# Reading an antibody interface on a DUF4442 protein

A proline set in a strand, beside a nonpolar patch of helix, marks this site on the target, a bacterial DUF4442 domain-containing protein. The binder is an antibody Fv. All structures and binding outcomes here are computed, not measured.

Target sequence: MDVMKIPFVAKVGIVRTEQGVLKLPFSASTKNHLDGIHASAQFTLAETSSGEALRLLFPELVGKVVPVLRESQIKFKKPATTAISAFPTVSEDAVSKFREQFEKKRRSSISVAVEIRDCDGAIISVGTFEWFVQAIEPGKAY

Starting design: VH: QITLKESGPTLVKPTQTLTLTCTVSGFYFLYVRDHWIRQPPGKALEWLGVIWFNGDKNYNAAFMSRLTITKDNSKNQVVLTMNNMDPVDTATYYCARGDDDKNYFDYWGQGTLVTVSS VL: DIQMTQSPSSLSASVGDRVTITCKASQDISYKLAWYQQKPGKAPKLLIYDAYKLQTGVPDRFSGSGYGTDFTFTISSLQPEDIATYFCQQYITLPLTFGQGTKLEIK

Predicted structure:
Amino acid sequence: MDVMKIPFVAKVGIVRTEQGVLKLPFSASTKNHLDGIHASAQFTLAETSSGEALRLLFPELVGKVVPVLRESQIKFKKPATTAISAFPTVSEDAVSKFREQFEKKRRSSISVAVEIRDCDGAIISVGTFEWFVQAIEPGKAY
Amino acid sequence: QITLKESGPTLVKPTQTLTLTCTVSGFYFLYVRDHWIRQPPGKALEWLGVIWFNGDKNYNAAFMSRLTITKDNSKNQVVLTMNNMDPVDTATYYCARGDDDKNYFDYWGQGTLVTVSS
Amino acid sequence: DIQMTQSPSSLSASVGDRVTITCKASQDISYKLAWYQQKPGKAPKLLIYDAYKLQTGVPDRFSGSGYGTDFTFTISSLQPEDIATYFCQQYITLPLTFGQGTKLEIK
Repeated sequence: MDVMKIPFVAKVGIVRTEQGVLKLPFSASTKNHLDGIHASAQFTLAETSSGEALRLLFPELVGKVVPVLRESQIKFKKPATTAISAFPTVSEDAVSKFREQFEKKRRSSISVAVEIRDCDGAIISVGTFEWFVQAIEPGKAY
Repeated sequence: QITLKESGPTLVKPTQTLTLTCTVSGFYFLYVRDHWIRQPPGKALEWLGVIWFNGDKNYNAAFMSRLTITKDNSKNQVVLTMNNMDPVDTATYYCARGDDDKNYFDYWGQGTLVTVSS
Repeated sequence: DIQMTQSPSSLSASVGDRVTITCKASQDISYKLAWYQQKPGKAPKLLIYDAYKLQTGVPDRFSGSGYGTDFTFTISSLQPEDIATYFCQQYITLPLTFGQGTKLEIK
């Protein structure tokens, strides 16, 4: 599933740059009470980016799995006063463990780390997102 | 902690095609830029080109007719192919990584010597 | 293409000396300039980015300044381990271009 087609992602105003980075422009509709980007909009950007990272790392699974967010943590370090962008990372060990377990059980979990940075490259927030991914079974509601 | 490592070293005959693979270990950074840069013996560094994670590329015009850079994000690998090698292409070849849409390099491979000789 | 010109091309100095290297861009690059150290047989190491910002783990005897076309790199008190070639690099536009380098030796 293309994350840009998720209605809430579109509502928050997240865009994909030509180079593929997910970005949230600075706009009035996502401001908090301190004229910075609301924490929930930052969370949505980070979560969306973590889901997109799974698509990029496991292109062979696209259309064959149901990913569901199971757990997350986010830490807000600095006010977000410019447009912000998301930068996901996944350890090599996490990818290897995911592939091994998914091959055996057709389901597995994987954690994605995300840094949110402003237009100057400063770290605004950091988060971790644990996804549960399972193979699609015909006729099953998820 | 990531590590970049170029394949090689390589001896290539004039007119042959060079293929180098840069393997990134440790972490998958999904929105980085990977570059190839070479340094002829005793000379300045020369930028060859860049590839984004999405496969978009930009090549130095001096090399673009014979240069191809590809990337396999699932293997964390970047491949340089350079056709029609000439003795003047003898150099140490580096892969390097710019982070966060930046085009300066905080991560470099150790470099690999490519010698073009009959 | 933006040409980067370094001065001097080589330099001898004594331990403890203040060392200054300049880099000139053929057109305005704002502060989009990096400085690298390269020891023989090794890959370049990033010292300074955005003309003046010190990379993590780099000793504070290294500094940089400048804006536009004229940039300066300084070692406040030269140490024996600072023997290397130093390069500037612009990154405002592609193709990325490097200075020809300054070879630094101890007297």

Numbering is sequential along each chain, and binder residues are marked VH or VL. Initially, CDR-H1 forms backbone hydrogen bonds with target Pro88, Val90 and Glu92. Each variant is compared with the parent sequence, the best design so far.

## Variant 1

Is binding predicted to improve with VH F27M + Y28L?

Prediction: No, it worsens. In the parent sequence, VH Phe27 rests on target Ser91, while VH Tyr28 meets target Leu57, Glu92 and Val95. The variant cannot be placed reliably, so lost aromatic packing is only a possible cause.

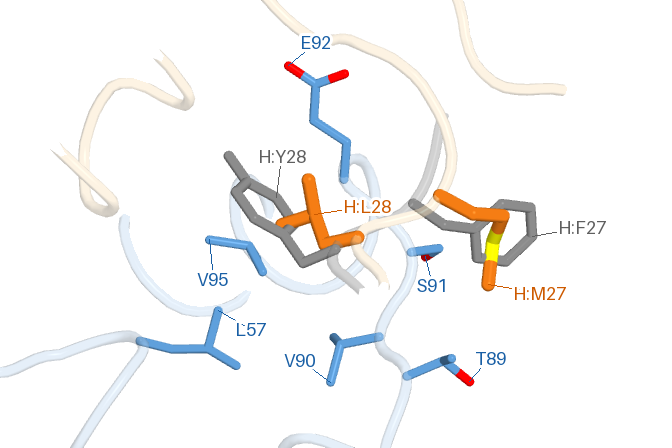
VH F27M + Y28L, with old side chains in gray, new ones in orange, and target residues including Leu57, Ser91, Glu92 and Val95 in blue. Each close-up shows one of several predicted models, with close polar atoms joined by dashes; the text follows the consensus of the predictions, so the two can differ.

## Variant 2

Imagine the parent sequence with only VH F27I + L30Y changed. How would its modelled affinity compare?

Prediction: It would be lower. VH Leu30 nestles against target Ala53, Leu57 and Pro88. That nonpolar patch may disfavor a tyrosine hydroxyl, but no dependable pose emerges, and removing the VH Phe27 ring could also matter.

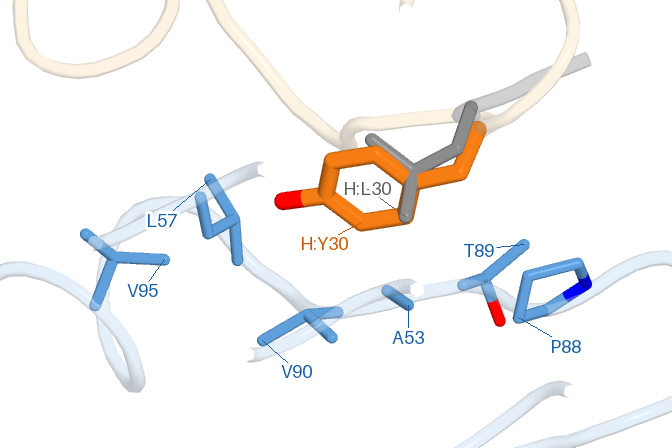
VH L30Y beside target Ala53, Leu57 and Pro88.

## Variant 3

Is VH L30F + D99L likely to gain or lose affinity?

Prediction: It is likely to gain, and becomes the parent sequence. VH Phe30 keeps leucine's packing partners and adds target Leu56 and Val90, although the backbone hydrogen bond to target Pro88 disappears and VH Tyr31 leaves target Phe87. VH Asp99 only grazes target Arg117, and its replacement has no stable contact. Fuller coverage of the nonpolar patch plausibly helps, though neither substitution is tested alone.

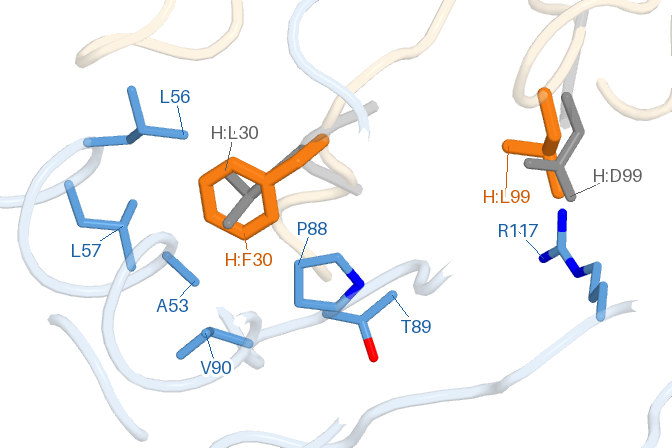
VH L30F + D99L with target Ala53, Leu56, Leu57, Pro88, Val90 and Arg117.

## Variant 4

After VH F27Y + F30V, how well is the Fv expected to bind?

Prediction: Probably far less well. No convincing complex is found. Valine may be too short to span the patch covered by VH Phe30, though the added hydroxyl at VH 27 could contribute.

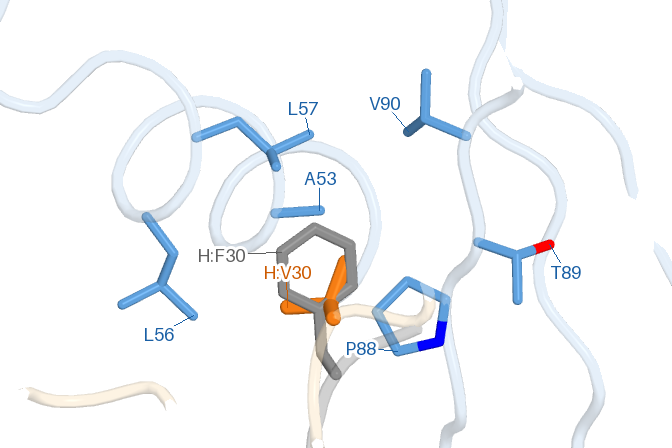
VH F30V facing target Ala53, Leu56, Leu57 and Val90.

## Variant 5

Up, down or flat: where does VH Y28V + F29W send predicted binding?

Prediction: Down. VH Val28 keeps the backbone bond to target Val90 and touches target Leu57, but lacks tyrosine's reach to target Glu92 and Val95. VH Trp29 lies on target Thr89 as phenylalanine does, while VH Asp100 loses its salt bridge to target Arg117. Either loss could explain the decline.

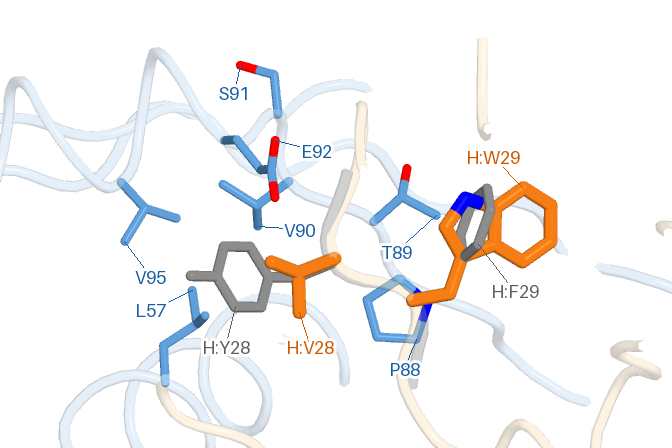
VH Y28V + F29W near target Leu57, Thr89, Glu92 and Val95.

## Variant 6

Does VH F29M + K102R give better computed binding?

Prediction: Yes, and both substitutions carry forward. Flexible VH Met29 takes over the ring's contact with target Thr89. VH Lys102 skims target Asp120, whereas arginine sits near the like charge of target Arg117, whose salt bridge with VH Asp100 is lost. These contacts do not explain the gain.

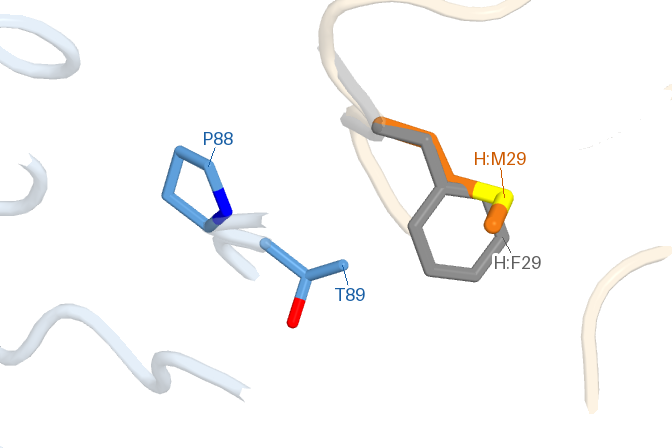
VH F29M beside target Pro88 and Thr89.

## Variant 7

Suppose the parent sequence acquires VH Y28M + F53W. How would its predicted affinity compare?

Prediction: It would be lower. VH Met28 preserves tyrosine's contacts except that with target Val95, and either ring at VH 53 leans on target Leu56. This suggests, without isolating it, that a slender chain fills VH 28 less well than tyrosine.

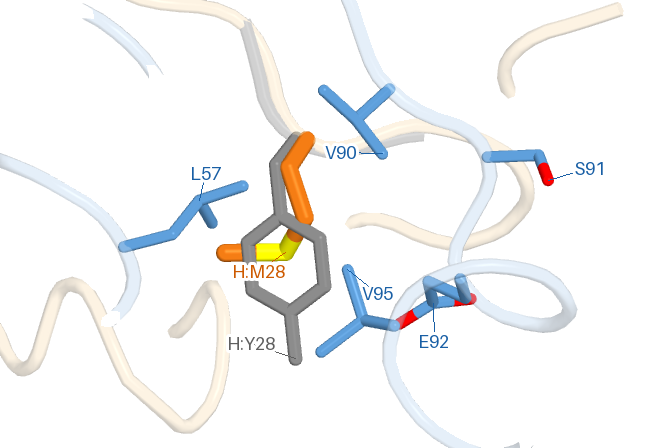
VH Y28M among target Leu57, Val90, Glu92 and Val95.

## Variant 8

Should VH W52L + VL Y91T be expected to gain or lose affinity?

Prediction: A gain is likely, making this the parent sequence. VH Trp52 lies against target Gln19, which leucine merely brushes. Neither residue at VL 91 holds a target contact. Elsewhere, VL Lys53 gains a salt bridge to target Asp120, so the smaller side chains may help indirectly by letting the Fv settle differently.

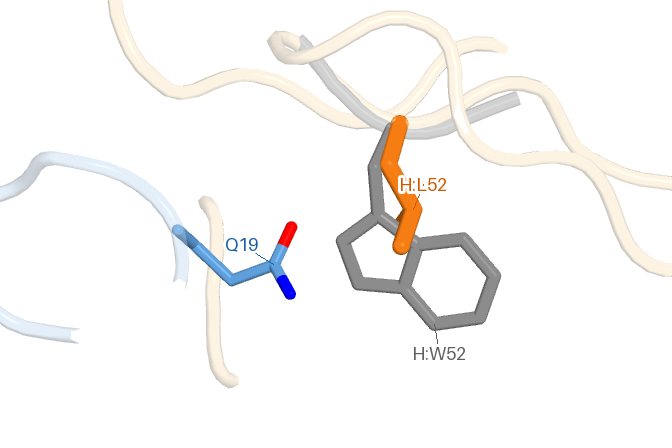
VH W52L next to target Gln19.

## Variant 9

With VH Y31K + L52D, how well does the modelled Fv bind?

Prediction: Probably much less well. VH Tyr31 hydrogen-bonds to the backbone of target Gly20 and fits against target Gly20, Val21, Leu56 and Pro88, while VH Leu52 is peripheral. The variant has no trustworthy pose. A charge may be costly in tyrosine's largely nonpolar surroundings, though the new aspartate may also hurt.

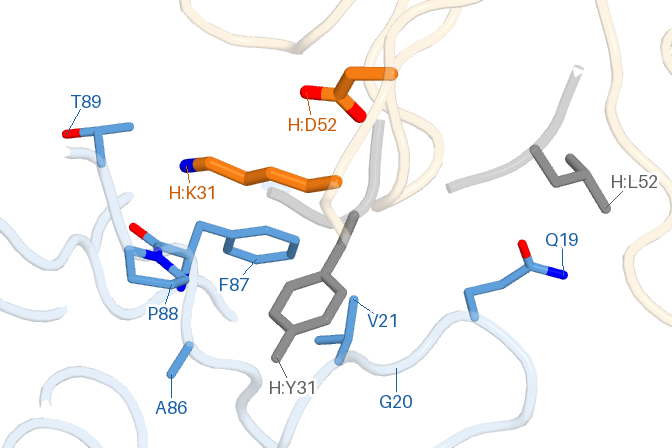
VH Y31K + L52D with target Gln19, Gly20, Val21 and Pro88.

## Variant 10

Is computed binding up, down or flat with VH Y28F + N54P?

Prediction: Sharply down. VH Phe28 retains tyrosine's contacts, and VH Pro54 gives up only asparagine's faint touch on target Glu18 and Gln19. Elsewhere, VH Phe30 parts from target Thr89, VH Leu99 from target Arg117, and VL Lys53 from target Asp120. Proline may distort CDR-H2 and shift the Fv, but a role for the missing hydroxyl cannot be excluded.

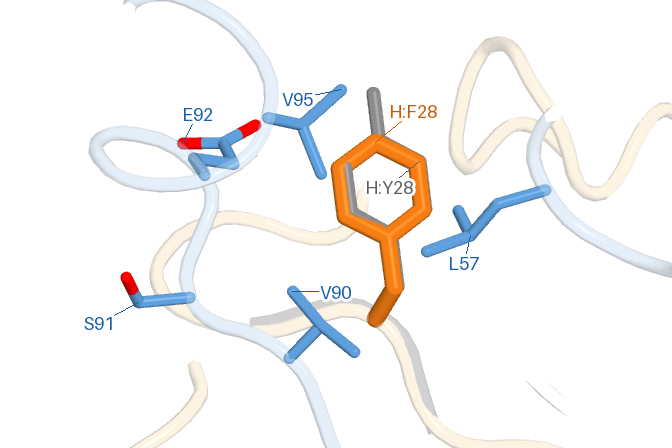
VH Y28F against target Leu57, Glu92 and Val95.

## Variant 11

Does VH D100E + R102F improve predicted binding?

Prediction: No, it stays about the same, and the parent sequence stands. Longer VH Glu100 turns glancing contacts with target Gln19 and Val21 into packing, as VH Phe102 does with target Cys119, Asp120 and Gly121. VH Leu99 also reaches target Phe87. Extra contact, mostly with target loops, apparently brings little net benefit.

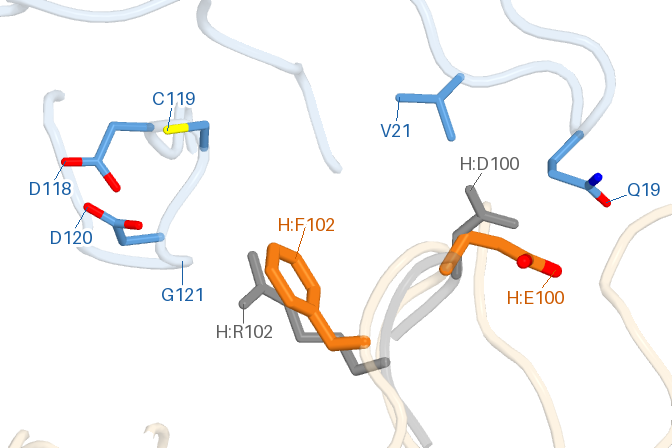
VH D100E + R102F near target Gln19, Val21, Cys119, Asp120 and Gly121.

## Variant 12

Picture a variant differing only by VH Y31E + L52I. What affinity is expected?

Prediction: Far lower than that of the parent sequence. Its placement is unresolved. Isoleucine is a modest change at a position that scarcely reaches target Gln19, so exchanging the VH Tyr31 ring and hydroxyl for a charge seems the likelier cause.

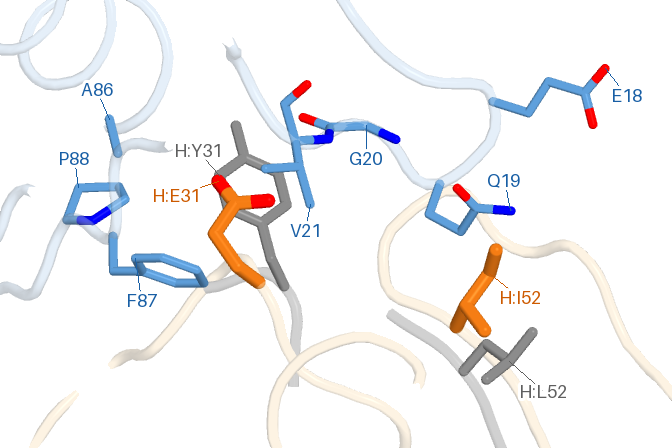
VH Y31E + L52I beside target Gln19, Gly20, Val21 and Pro88.

## Variant 13

Is a gain or a loss of affinity likelier for VH F30T + R102N?

Prediction: A large loss. VH Phe30 covers the nonpolar patch, whereas VH Arg102 only skirts the target loop from Asp118 to Gly121. No reliable complex is available to inspect, but small, polar threonine is plausibly a poor substitute for the ring.

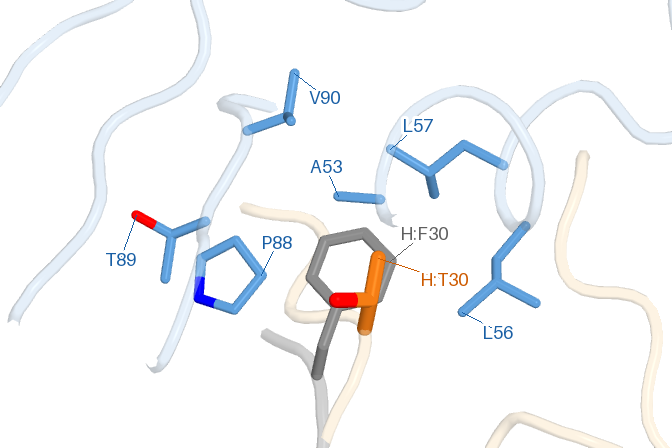
VH F30T facing target Ala53, Leu56, Leu57, Pro88 and Val90.

## Variant 14

Up, down or flat: how does VH Y31H + L52Y affect modelled binding?

Prediction: Down. VH His31 still meets target Gly20, Val21 and Pro88 and adds target Phe87, but loses target Leu56 and the hydrogen bond to target Gly20. VH Tyr52, like leucine, hardly engages target Gln19. VH Leu99 gains contact with target Phe87, and VL Tyr49 with target Gly121, apparently without offsetting histidine's shorter reach.

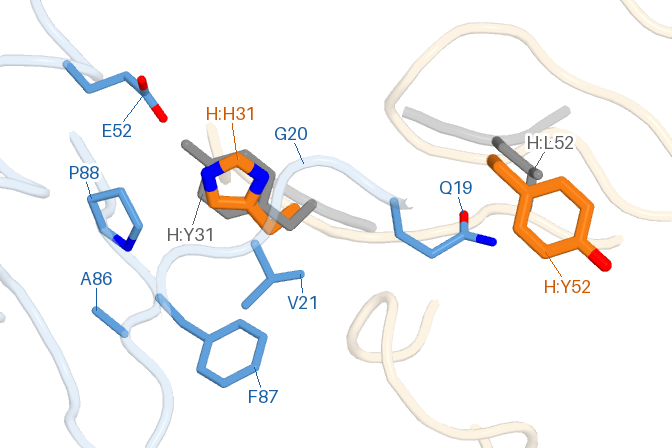
VH Y31H + L52Y with target Gln19, Gly20, Val21, Phe87 and Pro88.

## The resulting design

Variant 8 is the best overall and is predicted to bind far better than the starting design, with moderate confidence in its interface. It carries VH F29M + L30F + W52L + D99L + K102R and VL Y91T.

Final design: VH: QITLKESGPTLVKPTQTLTLTCTVSGFYMFYVRDHWIRQPPGKALEWLGVILFNGDKNYNAAFMSRLTITKDNSKNQVVLTMNNMDPVDTATYYCARGLDDRNYFDYWGQGTLVTVSS VL: DIQMTQSPSSLSASVGDRVTITCKASQDISYKLAWYQQKPGKAPKLLIYDAYKLQTGVPDRFSGSGYGTDFTFTISSLQPEDIATYFCQQTITLPLTFGQGTKLEIK

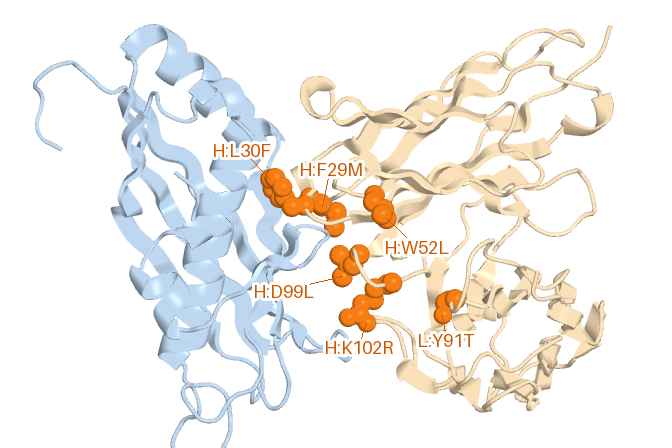
The whole final complex, with the target pale blue, the binder pale orange and side chains that differ from the start as orange spheres.

## What this target wants

The predictions favor an interface carried by CDR-H1, with VH Gly26 and Tyr28 bonded backbone to backbone with target Glu92 and Val90. Because substitutions come in pairs, individual preferences are inferences. Tyrosine suits VH 28, reaching target Leu57 and Val95. Phenylalanine suits VH 30, spanning the nonpolar patch between helix and strand. Tyrosine suits VH 31, combining ring packing with a hydrogen bond to target Gly20.

Around this core, the favored design sets VH Phe27 on target Val90 and Ser91, VH Met29 on target Thr89, VH Phe53 on target Leu56 and VH Leu99 on target Arg117. Positively charged VL Lys53 pairs with target Asp120.

The predictions argue against nonaromatic residues at VH 28, small or hydroxyl-bearing ones at VH 30, charges or histidine at VH 31, and possibly proline at VH 54. They also suggest that adding contacts along the target's loops need not strengthen binding.